# Substitutions in a minibinder against the fluoride channel FluC

The target was the fluoride-specific ion channel FluC from Gammaproteobacteria.

Target sequence: MSHLVTLAVALGSMLGTLLRYSIDLGLASALPAFLPWGTLGVNVVGSLLIGWLASAHFPAGHWMNRVAWRQFLVTGFCGGFTTFSLFSLQTFTLIEDGHWVRAGSNTALTLGLMMGAVTAGYLVAQRRNKKQQGI

Starting binder sequence: PSPLEITREYRARFRRHFLIALQALEDEGPDDPDIRADRDFIRGIGDRVLRNFDAMEAALLAQ

Predicted starting complex, target first:
């Protein structure tokens, strides 16, 4: 049982890191360097997933209720995909360099978009829950 | 950051997750055939991905 959880977390974190690499590589060429857009984007997407997982319900015995699968998504994938520590470091570095407007913008956008993404994910899962019940 | 710097950074991050995973599976049961099969599976994927990172780095250096 525990080795299945270990495998699930490993595969999740490896996948999350690869997807984040693709996003950072793509965004570095597409957007201006005013904010760390790659970090912001991956945190928003991860918050959306976490919000959905927090609300979604499945019948007893459903494969989505298994500990290994949830550990794959939450601990593994979101852990490898999101980077709150890097967000904190980037914000501190902007403050240390005297870029208070950029630091404030990064903080406000990150927190606002993450809160919105969690809420959106929660609401989508609740709509799915009602559809599953036939209501 | 440049594409080369991004590639080098994420190769290092991926390698860390990969090595942690291998160590965790070895700690769970080095003599268990099922755990050994899972470890070999992870090793195969991880080695292939690291080779792909190295190829990407080489391509970027050739530009």
């Amino acid at each position: 049982m525990s080795h299945l959880v270990t495998l699930a977390v490993a595969l999740g974190s490896m996948l999350g890191t690869l997807l984040r690499y693709s996003i950072d590589l793509g965004l570095a060429s597409a957007l201006p360097a005013f904010l760390p857009w790659g970090t912001l984007g991956v945190n928003v997407v991860g918050s959306l997933l976490i919000g959905w997982l927090a609300s979604a319900h499945f019948p007893a015995g459903h494969w989505m209720n298994r500990v290994a699968w949830r550990q794959f998504l939450v601990t593994g994938f979101c852990g490898g995909f999101t980077t709150f520590s890097l967000f904190s470091l980037q914000t501190f570095t902007l403050i240390e360099d005297g870029h208070w407007v950029r630091a404030g913008s990064n903080t406000a956008l990150t927190l606002g978009l993450m809160m919105g993404a969690v809420t959106a994910g929660y609401l989508v899962a609740q709509r799915r829950n009602k559809k599953q019940q036939g209501i | 950051p440049s594409p080369l710097e991004i590639t080098r950074e994420y190769r290092a991050r991926f390698r860390r997750h990969f090595l942690i995973a291998l160590q965790a599976l070895e700690d769970e049961g080095p003599d268990d055939p099922d755990i050994r099969a899972d470890r070999d599976f992870i090793r195969g994927i991880g080695d292939r991905v690291l080779r792909n990172f190295d190829a990407m780095e080489a391509a970027l250096l050739a530009q």

All structures and outcomes below came from computational prediction, not from experimental measurement.

## Round 1: Tyr10→Phe + Ala21→His

Against the starting design, the first template, this pair was predicted to lose heavily on binding. In the binder's first helix, Tyr10 had hydrogen-bonded to target Arg20 and Asp24, and Ala21 had rested on target Ala10. Phenylalanine lacks the bonding hydroxyl and histidine adds bulk, but with no reliable pose, neither could be singled out.

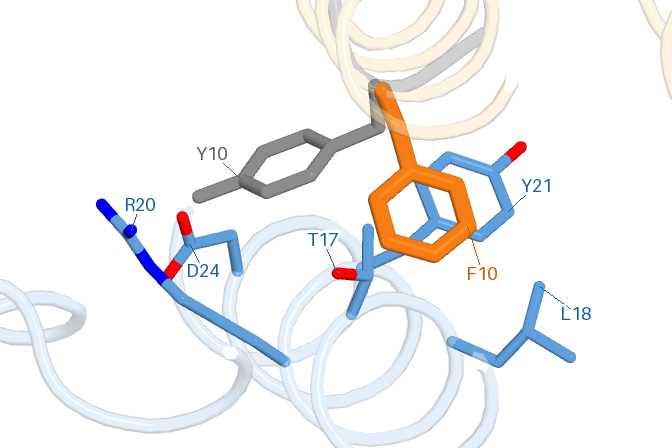
Tyr10→Phe near target Arg20, Tyr21 and Asp24, with the old side chain gray, the new one orange and target residues blue. Throughout, dashed lines are the polar contacts of just the one model drawn; the text counts only contacts that most of the models share.

## Round 2: Pro3→Glu + Val49→Leu

The binder bearing these substitutions was predicted to engage the target about as tightly as the template. Binder position 3 still contacted target Leu25, and position 49, in the second helix, still met target Leu18. Neither substitution was kept.

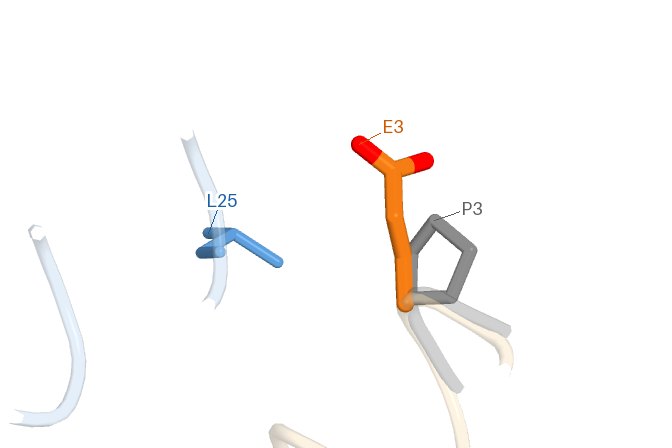
Pro3→Glu beside target Leu25.

## Round 3: Thr7→Leu + Asp38→Leu

When these leucines were introduced, predicted binding was greatly weakened and the pose became uncertain. Binder Thr7 had hydrogen-bonded to target Tyr21, which a leucine side chain cannot do, while binder Asp38 had lain against target Leu7. Either substitution could have been responsible.

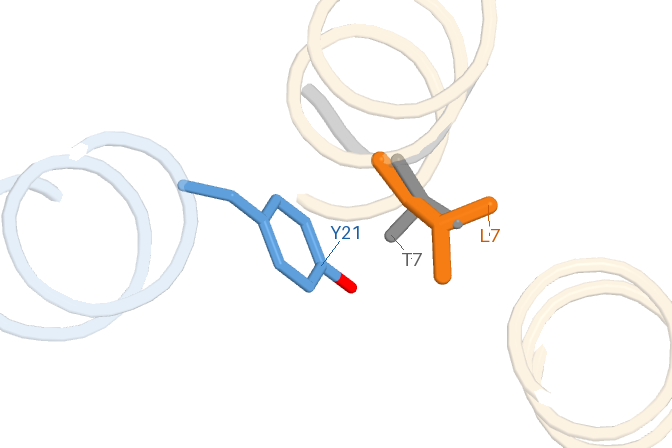
Thr7→Leu beside target Tyr21, overlaid on the template's pose.

## Round 4: Glu28→Asp + Ile35→Met

These substitutions were roughly neutral for predicted affinity and were not kept. Binder Glu28 had hydrogen-bonded to target Thr6 and the His3 backbone; the shorter aspartate only grazed His3, and binder Met35 lost isoleucine's contact with it. New packing elsewhere, including binder His17 and Phe18 on target Met14, may have compensated.

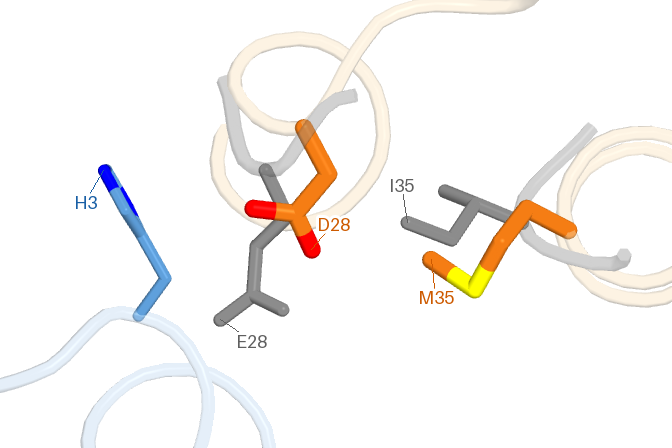
Glu28→Asp + Ile35→Met near target His3, with the old binder overlaid on the new pose.

## Round 5: Tyr10→Glu + Ala24→Asn + Glu28→Thr

Against the template, this combination likely lost by a wide margin and gave no dependable pose. It replaced two hydrogen-bonding binder residues, Tyr10 and Glu28, and enlarged Ala24 near target Thr6. Glutamate at position 10 might also have been repelled by target Asp24.

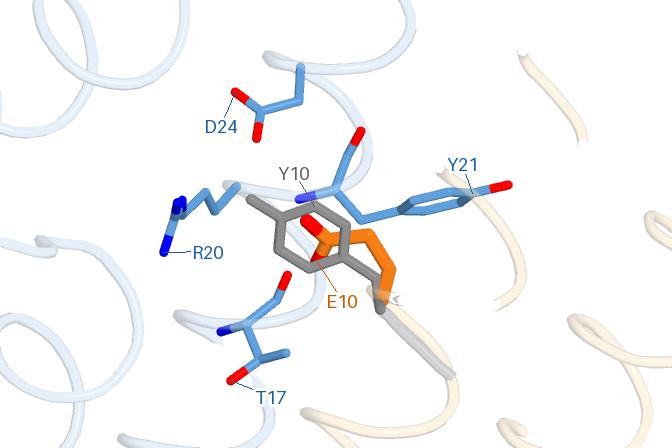
Tyr10→Glu near target Arg20, Tyr21 and Asp24, overlaid on the template's pose.

## Round 6: Ile45→Gln + Met56→Asp

This binder was predicted to engage the target less tightly than the template, in an uncertain pose. In the second helix, Ile45 had only brushed target Leu11 and Met14, and Met56 target Tyr21. Polar replacements may have suited this hydrophobic surface poorly, but such faint contacts explained little.

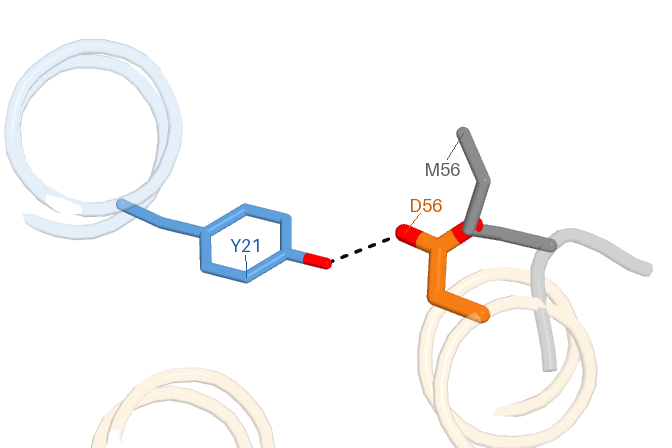
Met56→Asp near target Tyr21.

## Round 7: Pro1→His + Tyr10→His + Glu28→Ile

With these substitutions, computed binding was sharply weakened, and the binder could not be placed reliably. Binder Pro1 had scarcely reached target Ala28, so disrupting the hydrogen bonds of Tyr10 and Glu28 was a plausible, though unisolated, cause.

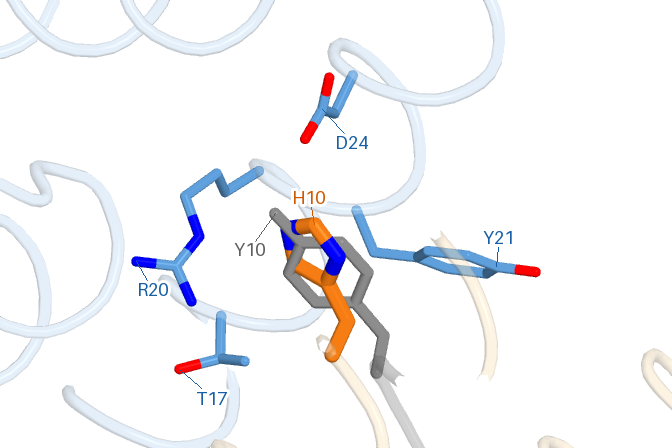
Tyr10→His near target Arg20, Tyr21 and Asp24.

## Round 8: Tyr10→Ala + Pro33→Glu + Phe53→Met

These substitutions greatly enhanced predicted affinity, and the variant became the template. Binder Ala10 gave up tyrosine's hydrogen bonds but still packed against target Tyr21. Binder Met53 retained Tyr21 and lost Leu18, while position 33 made no lasting contact before or after.

The pose shifted: binder Glu9 formed a salt bridge with target Arg20 and met Leu86, and binder Pro1 reached target Gln90. Removing the ring at position 10 may have allowed a fit that the larger replacements did not, although the substitutions were not separated. Tyrosine's hydrogen bonds were evidently dispensable.

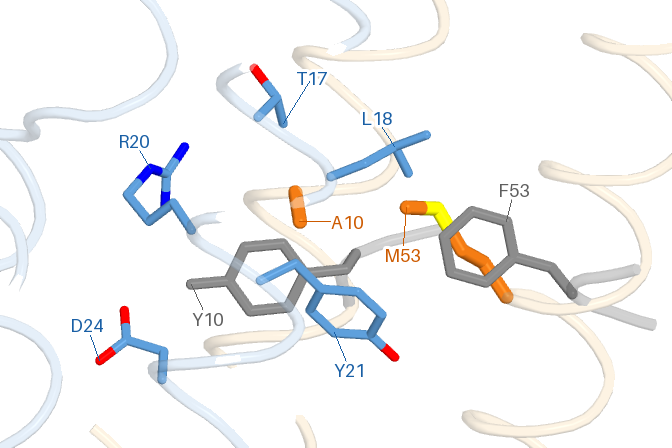
Tyr10→Ala + Phe53→Met near target Leu18, Arg20, Tyr21 and Asp24.

## Round 9: Ile6→Val + Ala10→Val

Against the new template, this pair was predicted to lose badly, with no settled pose. Binder Ile6 had packed against target Tyr21, Asp24 and Leu25, and valine offered less reach. At binder position 10, valine's branching may have crowded the spot beside target Tyr21.

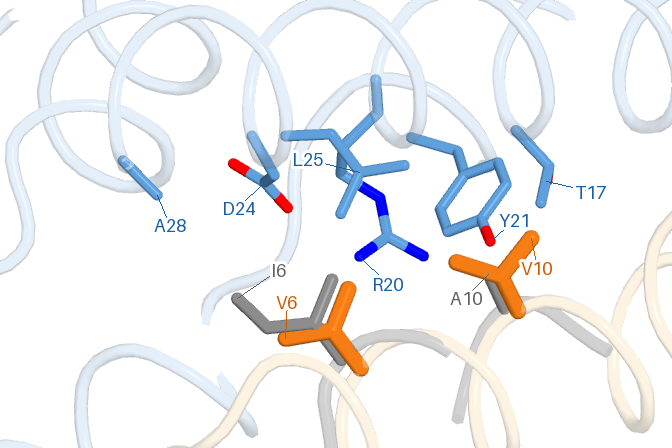
Ile6→Val + Ala10→Val near target Tyr21, Asp24 and Leu25.

## Round 10: Ala10→Tyr + Arg13→Asn

The binder bearing this pair was predicted to engage the target far less tightly, and its placement was unreliable. Binder Arg13 had contacted target Thr17 while lying near the like charge of Arg20. Asparagine removed that charge, but the restored tyrosine may not have fitted the shifted pose.

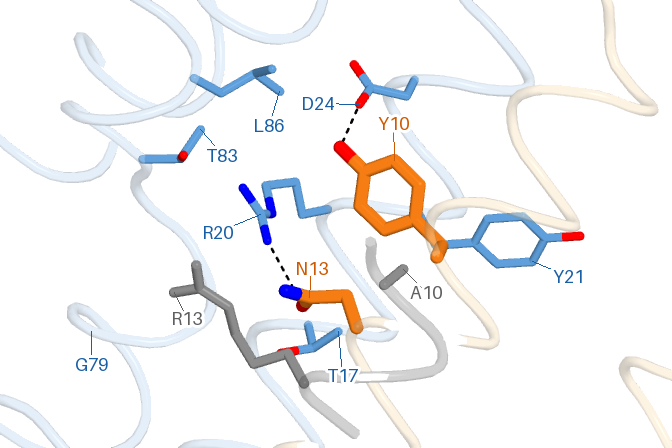
Ala10→Tyr + Arg13→Asn near target Thr17, Arg20, Tyr21 and Asp24.

## Round 11: Glu9→Ala + His17→Leu + Ile20→Asn

When these substitutions were introduced, modelled binding was weakened and the pose moved. Binder Ala9 lost the salt bridge to target Arg20, and binder Asn20 lost isoleucine's packing on target Ala10. Binder Leu17 met target Thr17 instead of Ala10 and Ser13. Contacts regained with target His3 and Thr6 apparently did not compensate.

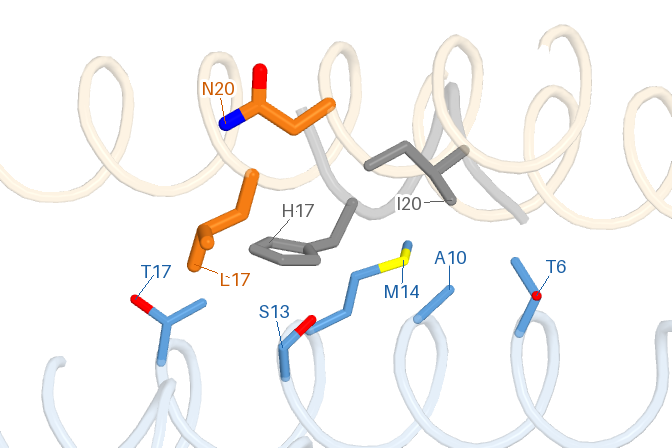
His17→Leu + Ile20→Asn near target Ala10, Ser13 and Thr17.

## Round 12: Arg13→Asn + Met56→Glu

This pair enhanced predicted affinity and was carried forward. Binder Asn13 hydrogen-bonded to target Thr17 and removed the positive charge beside Arg20. Binder Glu56 packed on target Leu25, which methionine had only skimmed, although binder Thr7 lost its hydrogen bond to target Tyr21. Relief of repulsion plausibly contributed, and the result pointed to tyrosine as the liability in round 10.

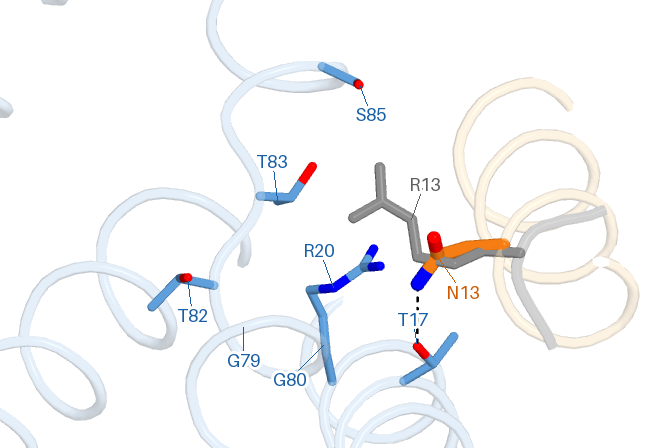
Arg13→Asn near target Thr17, Arg20 and Thr83.

## Round 13: Glu9→Gln + Glu28→Asp

Against the template, this pair likely lost on binding. Binder Gln9 still touched target Leu86 but lost the Arg20 salt bridge and the Ser85 contact; binder Asp28 stayed against target His3. Because Glu28→Asp had been tolerated in round 4, albeit in another background, the missing charge at position 9 was the likelier cause.

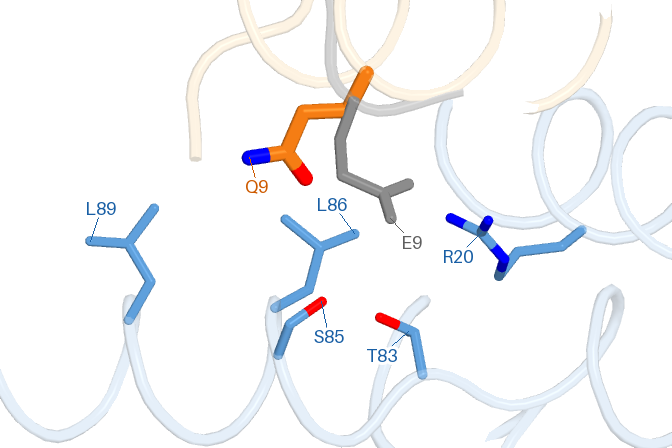
Glu9→Gln near target Arg20, Ser85 and Leu86.

## Round 14: Ile6→Met + Glu56→Met

This binder was expected to engage the target less tightly than the template. Binder Met6 kept target Asp24 and reached Ala28 but left Tyr21 and Leu25, and binder Met56 also let go of Leu25. The reduced hydrophobic packing may have outweighed the restored hydrogen bond between binder Thr7 and target Tyr21.

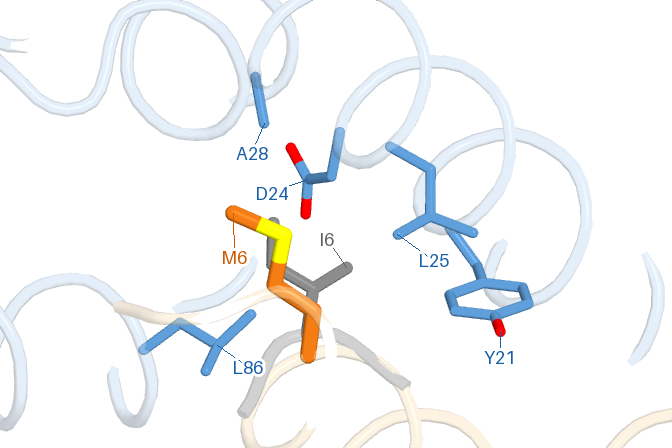
Ile6→Met near target Tyr21, Asp24, Leu25 and Ala28.

## Round 15: Ala10→Val + Phe14→Tyr + Ala21→Lys

With these substitutions, predicted binding was severely weakened and no trustworthy pose emerged. Binder Phe14 had packed on target Met14 and Leu18, and binder Ala21 had lightly touched target Leu7, Ala10, Leu11 and Met14. A hydroxyl and a charge probably suited those nonpolar patches poorly, and valine again enlarged binder position 10.

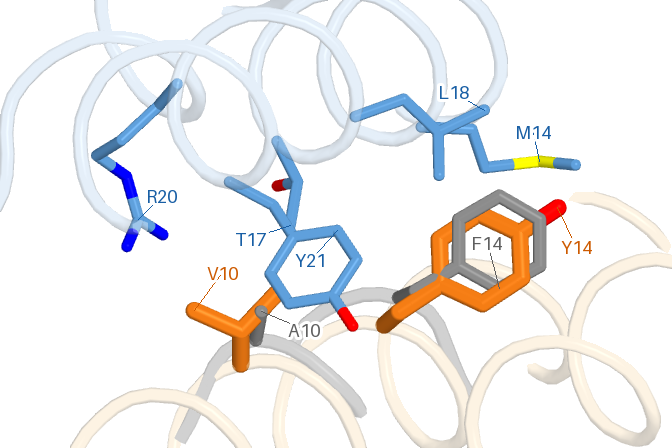
Ala10→Val + Phe14→Tyr near target Met14, Leu18 and Tyr21, overlaid on the template's pose.

## Round 16: Ser2→Asn + Pro30→Ala

These substitutions enhanced predicted affinity and were kept. Neither loop position contacted the target steadily, before or after, so the effect was presumably indirect. Binder Pro1 left target Gln90 and gained Ala28 and Ala33, while binder Glu5 gained a hydrogen bond to target Thr93.

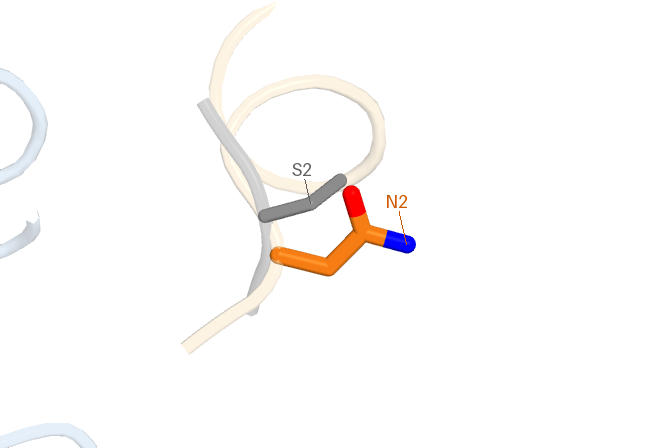
Ser2→Asn, with no target residue close enough to be drawn.

## The final design

The best design combined the substitutions of rounds 8, 12 and 16. It had a confidently modelled interface and was predicted to bind far better than the starting design.

Final binder sequence: PNPLEITREARANFRRHFLIALQALEDEGADDEDIRADRDFIRGIGDRVLRNMDAEEAALLAQ

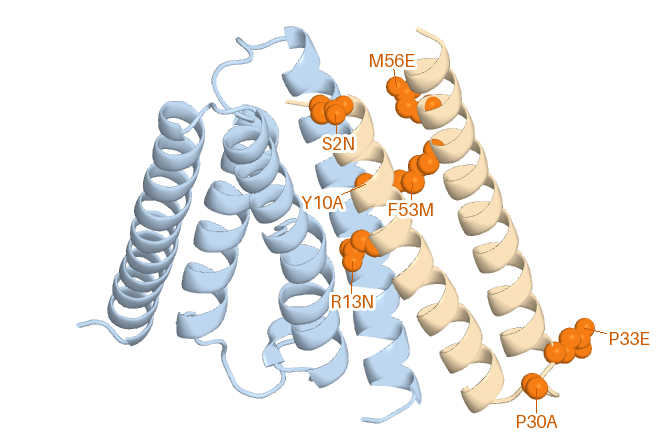
The final complex, with the target pale blue, the binder pale orange and side chains that differ from the start as orange spheres.

## What the predictions favored

The binder's first helix carried most of the interface. Around target Arg20, the predictions favored a negative charge at binder position 9 and a neutral, polar asparagine at 13 that bonded to target Thr17. They favored alanine at binder position 10 once the pose had shifted, with isoleucine at 6 and phenylalanine at 14 covering target Tyr21, Met14 and Leu18. Binder His17 and Ile20 met target Ser13 and Ala10, while Val49, Met53 and Glu56 added packing from the second helix.

The predictions disfavored enlarging binder Ala10 or Ala21, neutralizing Glu9, replacing Ile6, and putting polar groups at 14, 20 or 45, which faced nonpolar target residues. Because substitutions were always tested in combination, each of these preferences remained an inference.